Student: How does a small helical binder grip a surface where greasy side chains lie among charged ones? Covering the first kind sheds water, but burying the second has a cost.

Tutor: That is the problem posed by this site on a methylated-DNA--protein-cysteine methyltransferase from the candidate division Zixibacteria. Every structure and binding outcome here comes from prediction, and none from measurement.

Student: The target sequence is: MMKLYIDTYSDRKFGKLVVAVTEKGLRLFSYGEKTALKKFIKHAKKYNLMPVEGNGKTRNIKKQLIEYFHDKRRSFSVKLDIGYLSPFTRRVLKAACKIPYGEIATYGQLACRAGSPGASRAVGQMMAKNPIPIVIPCHRVIGSNGSLTGFGGGLGLKKRLLEKEGIVVRKGMVVRD

The starting minibinder, 63 residues long, is: MSFIEIIAILFELLQFIEEIGSNPDGRKEFKEKIEELMEQFDGNGDFKEVVIEVLEDFKDKFK

Co-folded model of the target and the binder:
């Protein structure tokens, strides 16, 4: 049974964060211990993973997350364990990873970059179910009109992440000056 | 008790339910109680004690 190494990090602005890694890389990220409890146990049962305490692998991810939240890092250098997902989902998530810090893309643009033009609604659902938010930057994906939708961590958190990255958000919309 | 210890205990309990092999109604009831406890989780130290108490009560019913 493959091990799922779980660790936590408490950020003063963003609260308690929970991460999980396997031998294949970063597998799960969650905001809040209550959400993580349900998500991680369900995932561990589904994929036959054994939850265990974090180690050096989780410490590296925590270091990078701390640096990101403290404005000392703009991109992540971590291996992702997403091979259990469908090929289409992997293409969409990998395309999202290419959106630079402080930049945005629409669901339609992401669908096109993932090789499936016209699949913007399915892409939105995948962004809402992103297993590794922040590192796979689903917060950088928005509606064609600039609206904030399709984010599993809630729209308030999405707004805060975009603003941290220098993007102006007003009344649930990304604003161009 | 740490958050990771709580996850490990709840995971093992849910695995144990799948392995009992007898009393399907008792298995469903126990699983539902565990899922209910997960919904009540707030990081309070009392949560650990409640989980242990439920486990001990249910353990007698299955063995």
């Amino acid at each position: 049974m493959m091990k799922l190494y779980i660790d936590t990090y408490s950020d003063r602005k963003f609260g308690k964060l929970v991460v999980a890694v396997t031998e294949k890389g970063l597998r799960l990220f969650s905001y809040g211990e209550k959400t993580a409890l349900k998500k991680f146990i369900k995932h561990a049962k589904k994929y036959n993973l054994m939850p265990v305490e974090g180690n050096g692998k989780t410490r590296n991810i925590k270091k990078q997350l701390i640096e990101y939240f403290h404005d000392k890092r703009r991109s992540f250098s971590v291996k992702l364990d997403i091979g259990y997902l469908s090929p289409f989902t992997r293409r969409v998530l990998k395309a999202a990873c290419k959106i630079p810090y402080g930049e945005i893309a629409t669901y339609g643009q992401l669908a096109c970059r993932a090789g499936s033009p016209g699949a913007s609604r399915a892409v939105g659902q995948m962004m809402a179910k992103n297993p590794i938010p922040i590192v796979i930057p689903c917060h950088r994906v928005i509606g064609s009109n600039g609206s904030l939708t399709g984010f599993g961590g809630g729209l308030g958190l999405k707004k805060r992440l975009l603003e941290k990255e220098g993007i102006v958000v007003r009344k649930g919309m990304v604003v161009r000056d | 008790m740490s958050f990771i210890e709580i996850i490990a205990i709840l995971f093992e309990l849910l695995q144990f339910i799948e392995e009992i092999g007898s009393n399907p109604d008792g298995r469903k009831e126990f699983k539902e109680k565990i899922e209910e406890l997960m919904e009540q989780f707030d990081g309070n130290g009392d949560f650990k004690e409640v989980v242990i108490e439920v486990l001990e009560d249910f353990k007698d019913k299955f063995k």

Where do they meet?

Tutor: The binder's first helix lies against a target helix running through L37, I41 and K45, and against neighboring strands that carry I6, V18 and P51. Mutations are always in the binder. Each mutant is built on the reference, the best design so far, and compared with it.

Student: Take F11H with L14R. F11 sits against the target's M1, A44, K45 and L49 through P51, and L14 against its K45.

Tutor: The pair is predicted to be harmful, and the model cannot place the binder with confidence. Histidine is more polar than phenylalanine, and arginine brings positive charge toward a lysine, so either could be responsible.

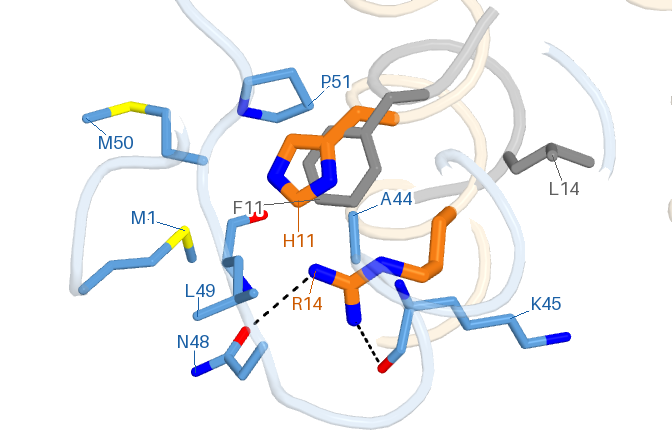
F11H and L14R near the target's M1, K45 and P51, with old side chains gray, new ones orange and target residues blue. These views use one predicted model apiece and draw its polar contacts as dashes; some don't hold up in repeat predictions, and the text doesn't count them.

Student: What about L14H alone, changing the leucine that touches the target's K45?

Tutor: The calculation disfavors it, again without a reliable pose. Lysine has a greasy stem beneath its charged tip, and leucine may cover that stem better than histidine does.

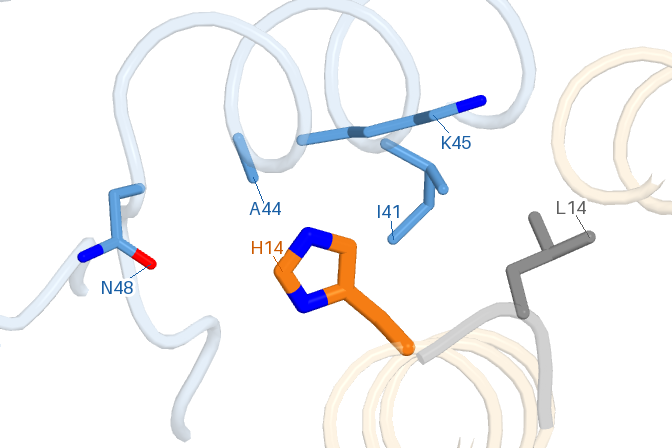
L14H beside the target's I41, A44, K45 and N48.

Student: Next come I7L and K63Q. I7 touches the target's I6, L37, I41 and P51, while K63 has no lasting partner.

Tutor: This mutant is far more likely to bind, by the model, and becomes the reference. L7 keeps those contacts and also reaches the target's F40. Nearby, F3 gains the target's I6, and F11 and L14 gain its I41. Leucine branches farther from the backbone than isoleucine, which may let it sit deeper. That makes I7L the likelier cause, though it is not tested alone.

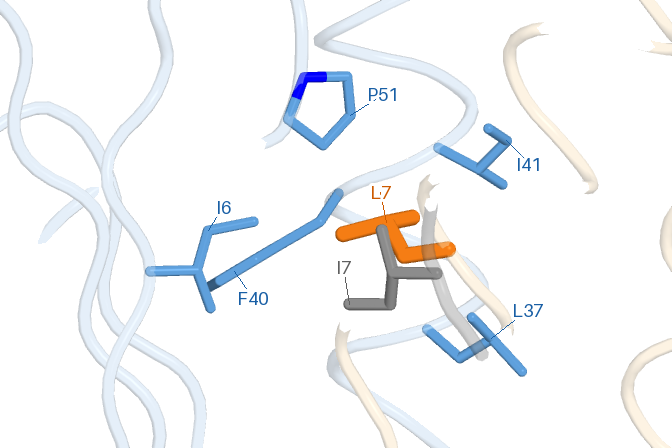
I7L among the target's I6, L37, F40, I41 and P51.

Student: Suppose L7I reverses that, together with F11K and D46R. L7 and F11 cover the target's nonpolar patch from L37 to P51, and loop residue D46 forms a salt bridge with its K34.

Tutor: The calculation strongly disfavors them. I7 loses the target's L37. K11 hydrogen-bonds to the target's L49 backbone and touches A44 and K45, but leaves most of the ring's old partners. R46 only grazes the target's E33. Lost packing and a lost charge pair probably both contribute.

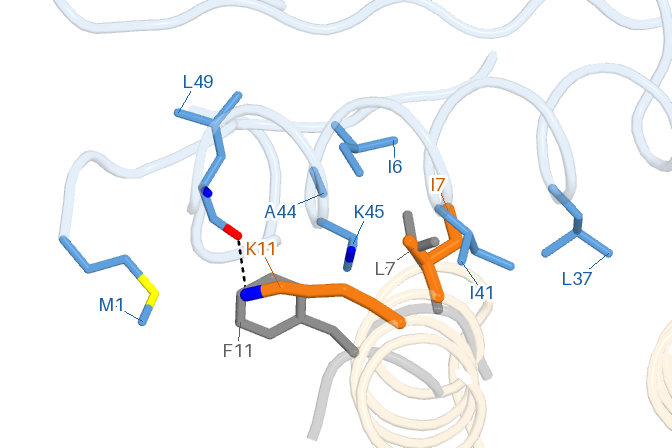
F11K and L7I with the target's L37, I41, A44, K45 and L49.

Student: How about F3M, F11I and F58M? F3 touches the target's I6, V18, E33, A36 and L37, F11 spans its M1 to P51, and F58, in the third helix, rests on its K45.

Tutor: Together they are predicted to be harmful. M3 gives up the target's I6 and A36, I11 no longer reaches its M1, L49 or M50, and M58 finds no steady partner. All are still hydrophobic, so size and shape seem to matter too.

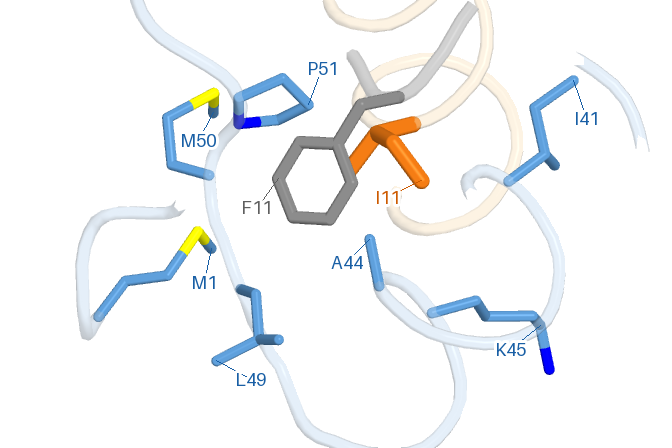
F11I near the target's M1, I41, A44, K45 and P51.

Student: And F11A with D46W? Those change the ring lying against the target's A44 and P51, and the aspartate paired with its K34.

Tutor: By the model, binding is much less likely, and no trustworthy pose emerges. Alanine would leave most of the ring's space empty, and tryptophan cannot form a salt bridge. Their effects cannot be separated here.

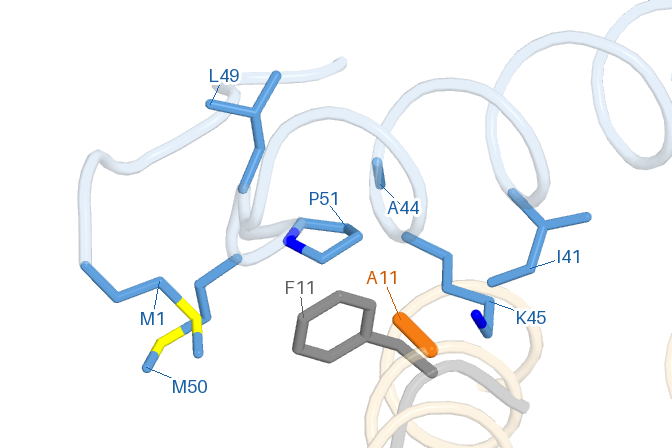
F11A facing the target's M1, A44, L49, M50 and P51.

Student: What does L14H do in this reference, where L14 touches the target's I41 as well as K45?

Tutor: It is predicted to be very harmful, leaving the binder's placement uncertain. The leucine now has additional nonpolar packing to lose, which may explain the larger penalty.

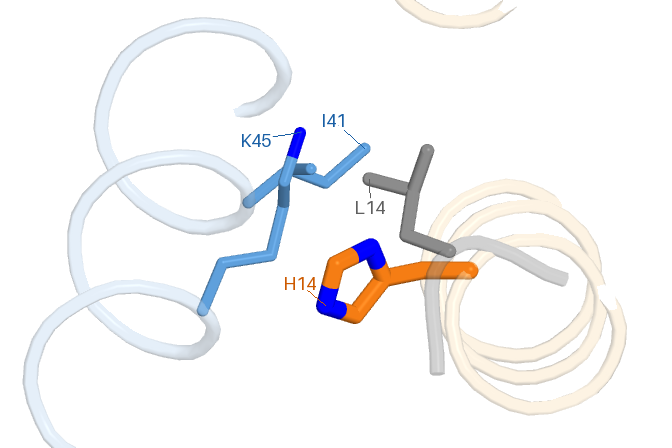
L14H next to the target's I41 and K45.

Student: Consider F3L, F47E and F58M. F3 lies on the target's patch around V18 and L37, F47 on its E33, and F58 on its K45.

Tutor: The combination is disfavored by the calculation. L3 retains the target's V18, E33 and L37, but M58 loses contact and E47 puts a negative charge close to the target's E33. That repulsion is a plausible cost, despite a new salt bridge from the binder's E49 to the target's K34.

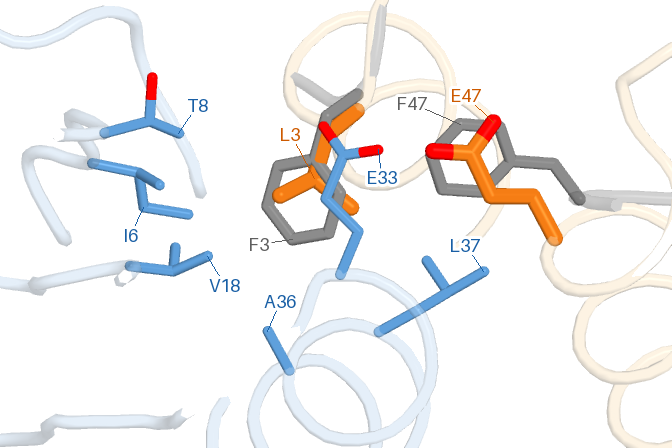
F3L and F47E around the target's V18, E33, A36 and L37.

Student: Then L7V and V51Q? L7 is nestled among the target's I6, L37, F40, I41 and P51, whereas V51 just brushes its L37.

Tutor: That mutant is far less likely to bind, by the model. V7 holds only the target's L37 and P51, Q51 has no regular contact, and F11 slips off the target's I41 and L49. Valine is probably too short for this hollow, although the glutamine may share the blame.

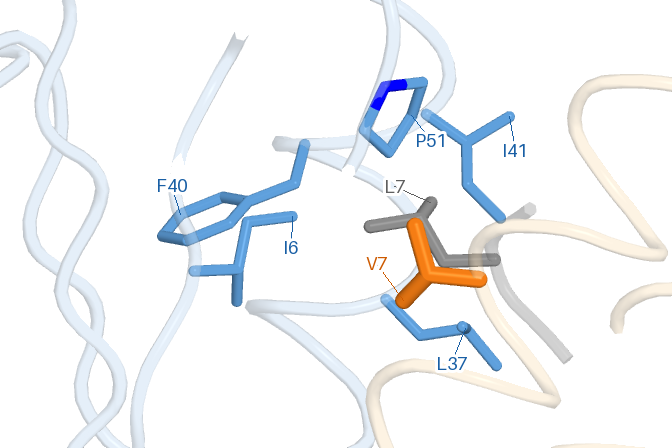
L7V with the target's I6, L37, F40, I41 and P51.

Student: F11Y just adds a hydroxyl to the ring that touches the target's M1, I41, A44, L49, M50 and P51.

Tutor: Even that is predicted to be harmful. Y11 hydrogen-bonds to the target's L49 backbone and touches K45, but loses M1 and M50. The binder's D46, V54 and F58 also lose contacts with target lysines. Satisfying the hydroxyl may shift the binder, so an added hydrogen bond need not be a net gain.

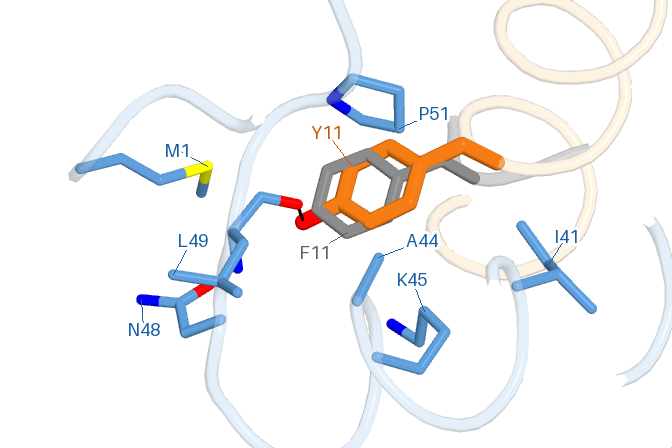
F11Y beside the target's M1, A44, K45, L49 and P51.

Student: What of F3L by itself? The phenylalanine touches the target's I6, V18, E33, A36 and L37.

Tutor: The calculation favors it, and it joins the reference. L3 touches only the target's V18, E33 and L37. The binder's G45 backbone gains a hydrogen bond to the target's K34, while the D46 salt bridge and some packing by L7 and F11 disappear. The contacts do not readily explain the gain. It does suggest that F47E or F58M caused the earlier setback.

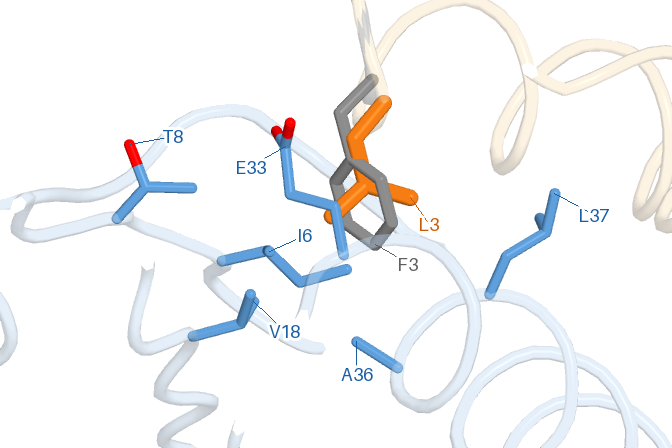
F3L against the target's I6, V18, E33, A36 and L37.

Student: Now L3E, at that same spot by the target's V18, E33 and L37.

Tutor: The predicted harm is large, and the model settles on no dependable pose. Glutamate would have to shed water against nonpolar residues while approaching another glutamate, which likely costs twice over.

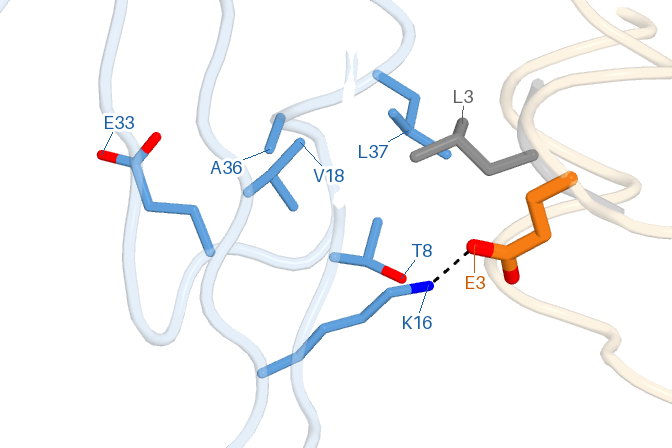
L3E near the target's K16, V18, E33 and L37.

Student: Take L7Y, Q15K and V54A. L7 meets the target's L37, F40, I41 and P51, Q15 hydrogen-bonds to its K45 and N48, and V54 touches its K38 and I41.

Tutor: These are strongly disfavored by the calculation, with no convincing placement. Tyrosine may crowd the hollow, lysine may repel the target's K45, and alanine offers less packing. Any of them could be enough.

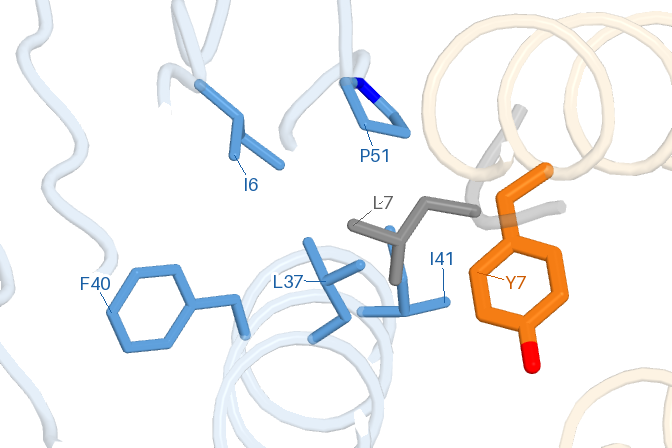
L7Y amid the target's I6, L37, F40, I41 and P51.

Student: What about E18N, F47Y and E53L? The binder's E18 and E53 form salt bridges with the target's K45 and K38 respectively, and F47 lies against its E33, K34 and L37.

Tutor: Binding becomes much less likely, by the model. Neither N18 nor L53 keeps a steady contact. Y47 hydrogen-bonds to the target's E33 but leaves K34 and L37, and the binder's K61 ends up near the target's K45. Removing acids from a lysine-rich rim is a likely part of the cost.

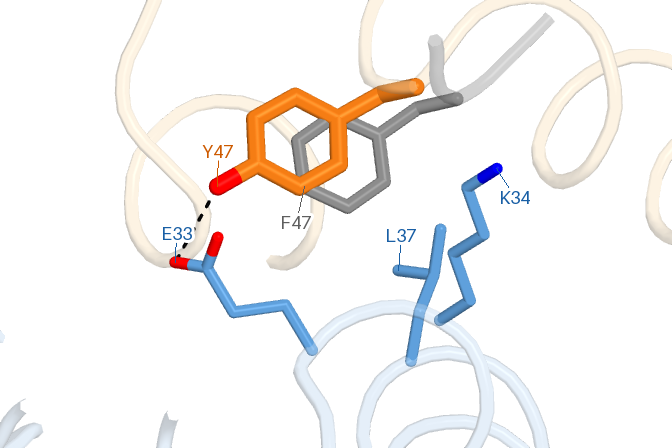
F47Y by the target's E33, K34 and L37.

Student: And E18N alone, replacing the glutamate that leans on the target's K45 and pairs with its charge?

Tutor: It is predicted to be harmful, though less so than the triple mutant. N18 hardly reaches the target's K45, Q15 loses its hydrogen bond there, and the binder's K61 again sits close by. This suggests that K45 is best met by a negative charge, and that F47Y or E53L added harm of its own.

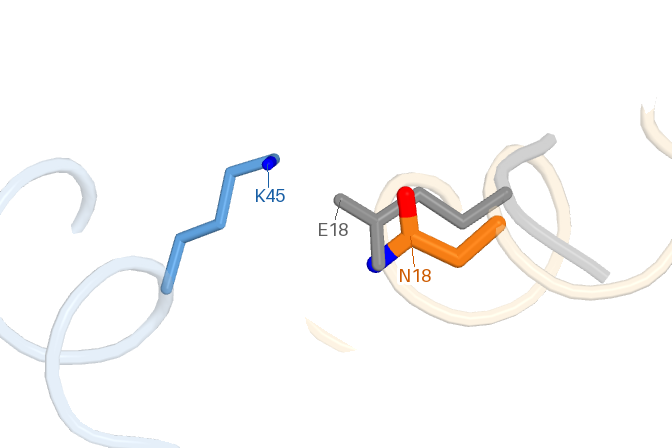
E18N beside the target's K45.

Student: How do L3N and V51Y fare? L3 covers the target's V18, E33 and L37, and V51 only skims its L37.

Tutor: The calculation weighs heavily against them and gives no reliable pose. Asparagine is near leucine in size but polar, so it may suit that patch poorly, as glutamate does. The bulky tyrosine could also interfere.

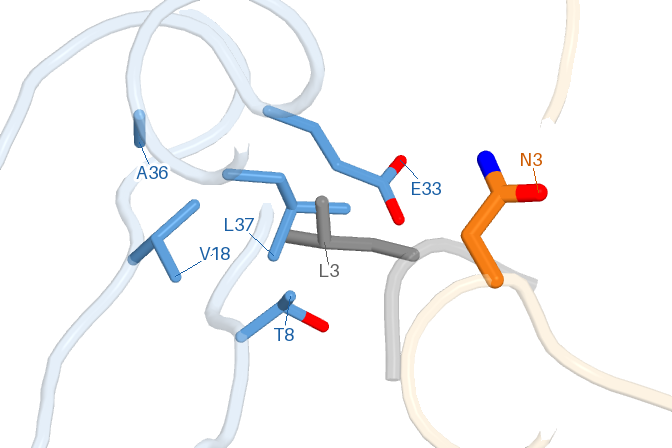
L3N with the target's V18, E33, A36 and L37.

Student: Consider A8Q, L14H and K61E. A8 grazes the target's P51, L14 touches its I41 and K45, and K61 has no stable partner.

Tutor: This set is predicted to be helpful, and all three enter the reference. Q8 rests on the target's P51 and hydrogen-bonds to its backbone, and I4 gains the target's P51 and V52. E61 forms a salt bridge with the target's K45, while E18 and Q15 lose their bonds to it. H14 keeps K45 but not I41. Since L14H alone is disfavored in both earlier backgrounds, Q8 and E61 may be compensating for it, though neither is isolated.

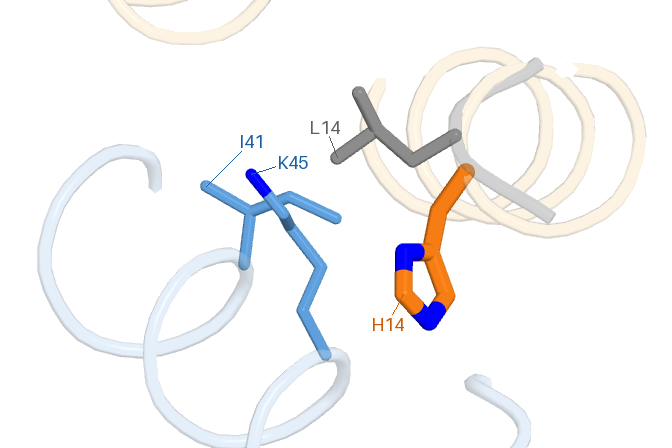
L14H alongside the target's I41 and K45.

Student: What about E53I and F58D? The binder's E53 pairs with the target's K38, and F58 lies on its K45.

Tutor: By the model, that mutant is far less likely to bind. Neither new residue holds a contact, and the salt bridge from E61 to the target's K45 goes too. An acid near lysines is evidently no guarantee. Aspartate may be too short to pair from there, and it lacks the ring's packing surface.

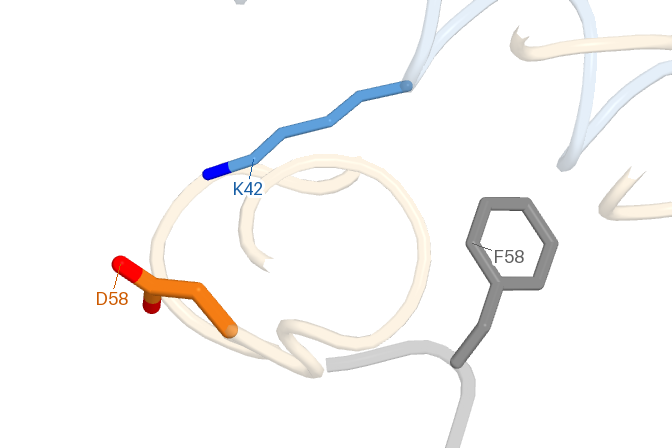
F58D near the target's K42, with the old binder laid onto the new pose.

Student: And I6V, V50T and F58M? The binder's I6 touches the target's L37, V50 its K34, L37 and K38, and F58 its K45.

Tutor: The calculation disfavors them. V6 and M58 keep their partners, while T50 loses the target's K34. Slightly thinner nonpolar packing may add up, but the contacts change too little to single out a cause.

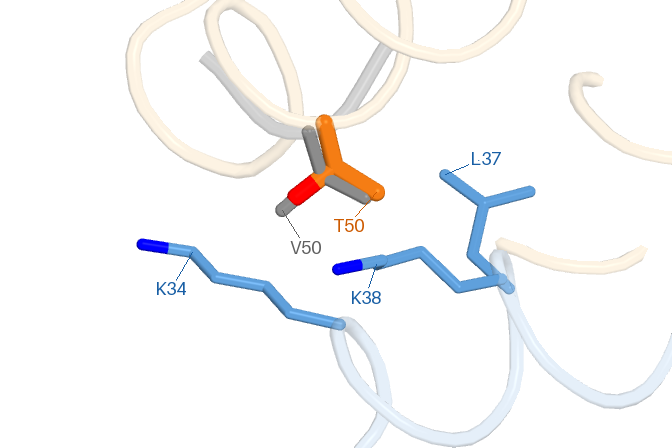
V50T against the target's K34, L37 and K38.

Student: Which design comes out best overall?

Tutor: The one carrying F3L, I7L, A8Q, L14H, K61E and K63Q. By the model it is far more likely to bind than the start, and its interface is confidently predicted.

Its sequence is: MSLIEILQILFELHQFIEEIGSNPDGRKEFKEKIEELMEQFDGNGDFKEVVIEVLEDFKDEFQ

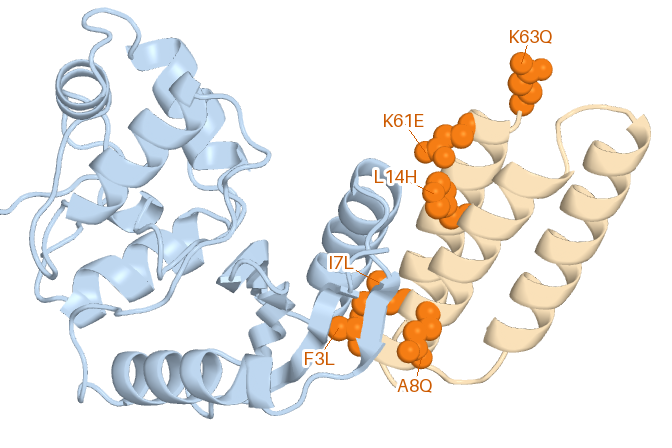
The whole final complex, with the target pale blue, the binder pale orange and the side chains that differ from the start as orange spheres.

Student: So what does this target want from a binder?

Tutor: The predictions favor a well-fitted nonpolar stripe along the first helix. That means leucine at 3 against the target's V18 and L37, leucine at 7 among its L37, F40, I41 and P51, and phenylalanine at 11 by its M1, A44 and L49 through P51. The binder's I4, I6 and L10 extend that surface, and F47, V50, V54 and F58 add packing from the third helix.

Around the rim, they favor acids that can reach the target's lysines, at binder position 53 for K38 and at 18 or 61 for K45. Glutamine at 8 can meet the target's P51 backbone. The evidence for 8, 53 and 61 comes only from combined mutations, and histidine at 14 is accepted only in company.

They argue against polar or charged side chains at 3 and 11, against shrinking 7 or 11, against an acid facing the target's E33, and against trading nonpolar packing for a lone hydrogen bond.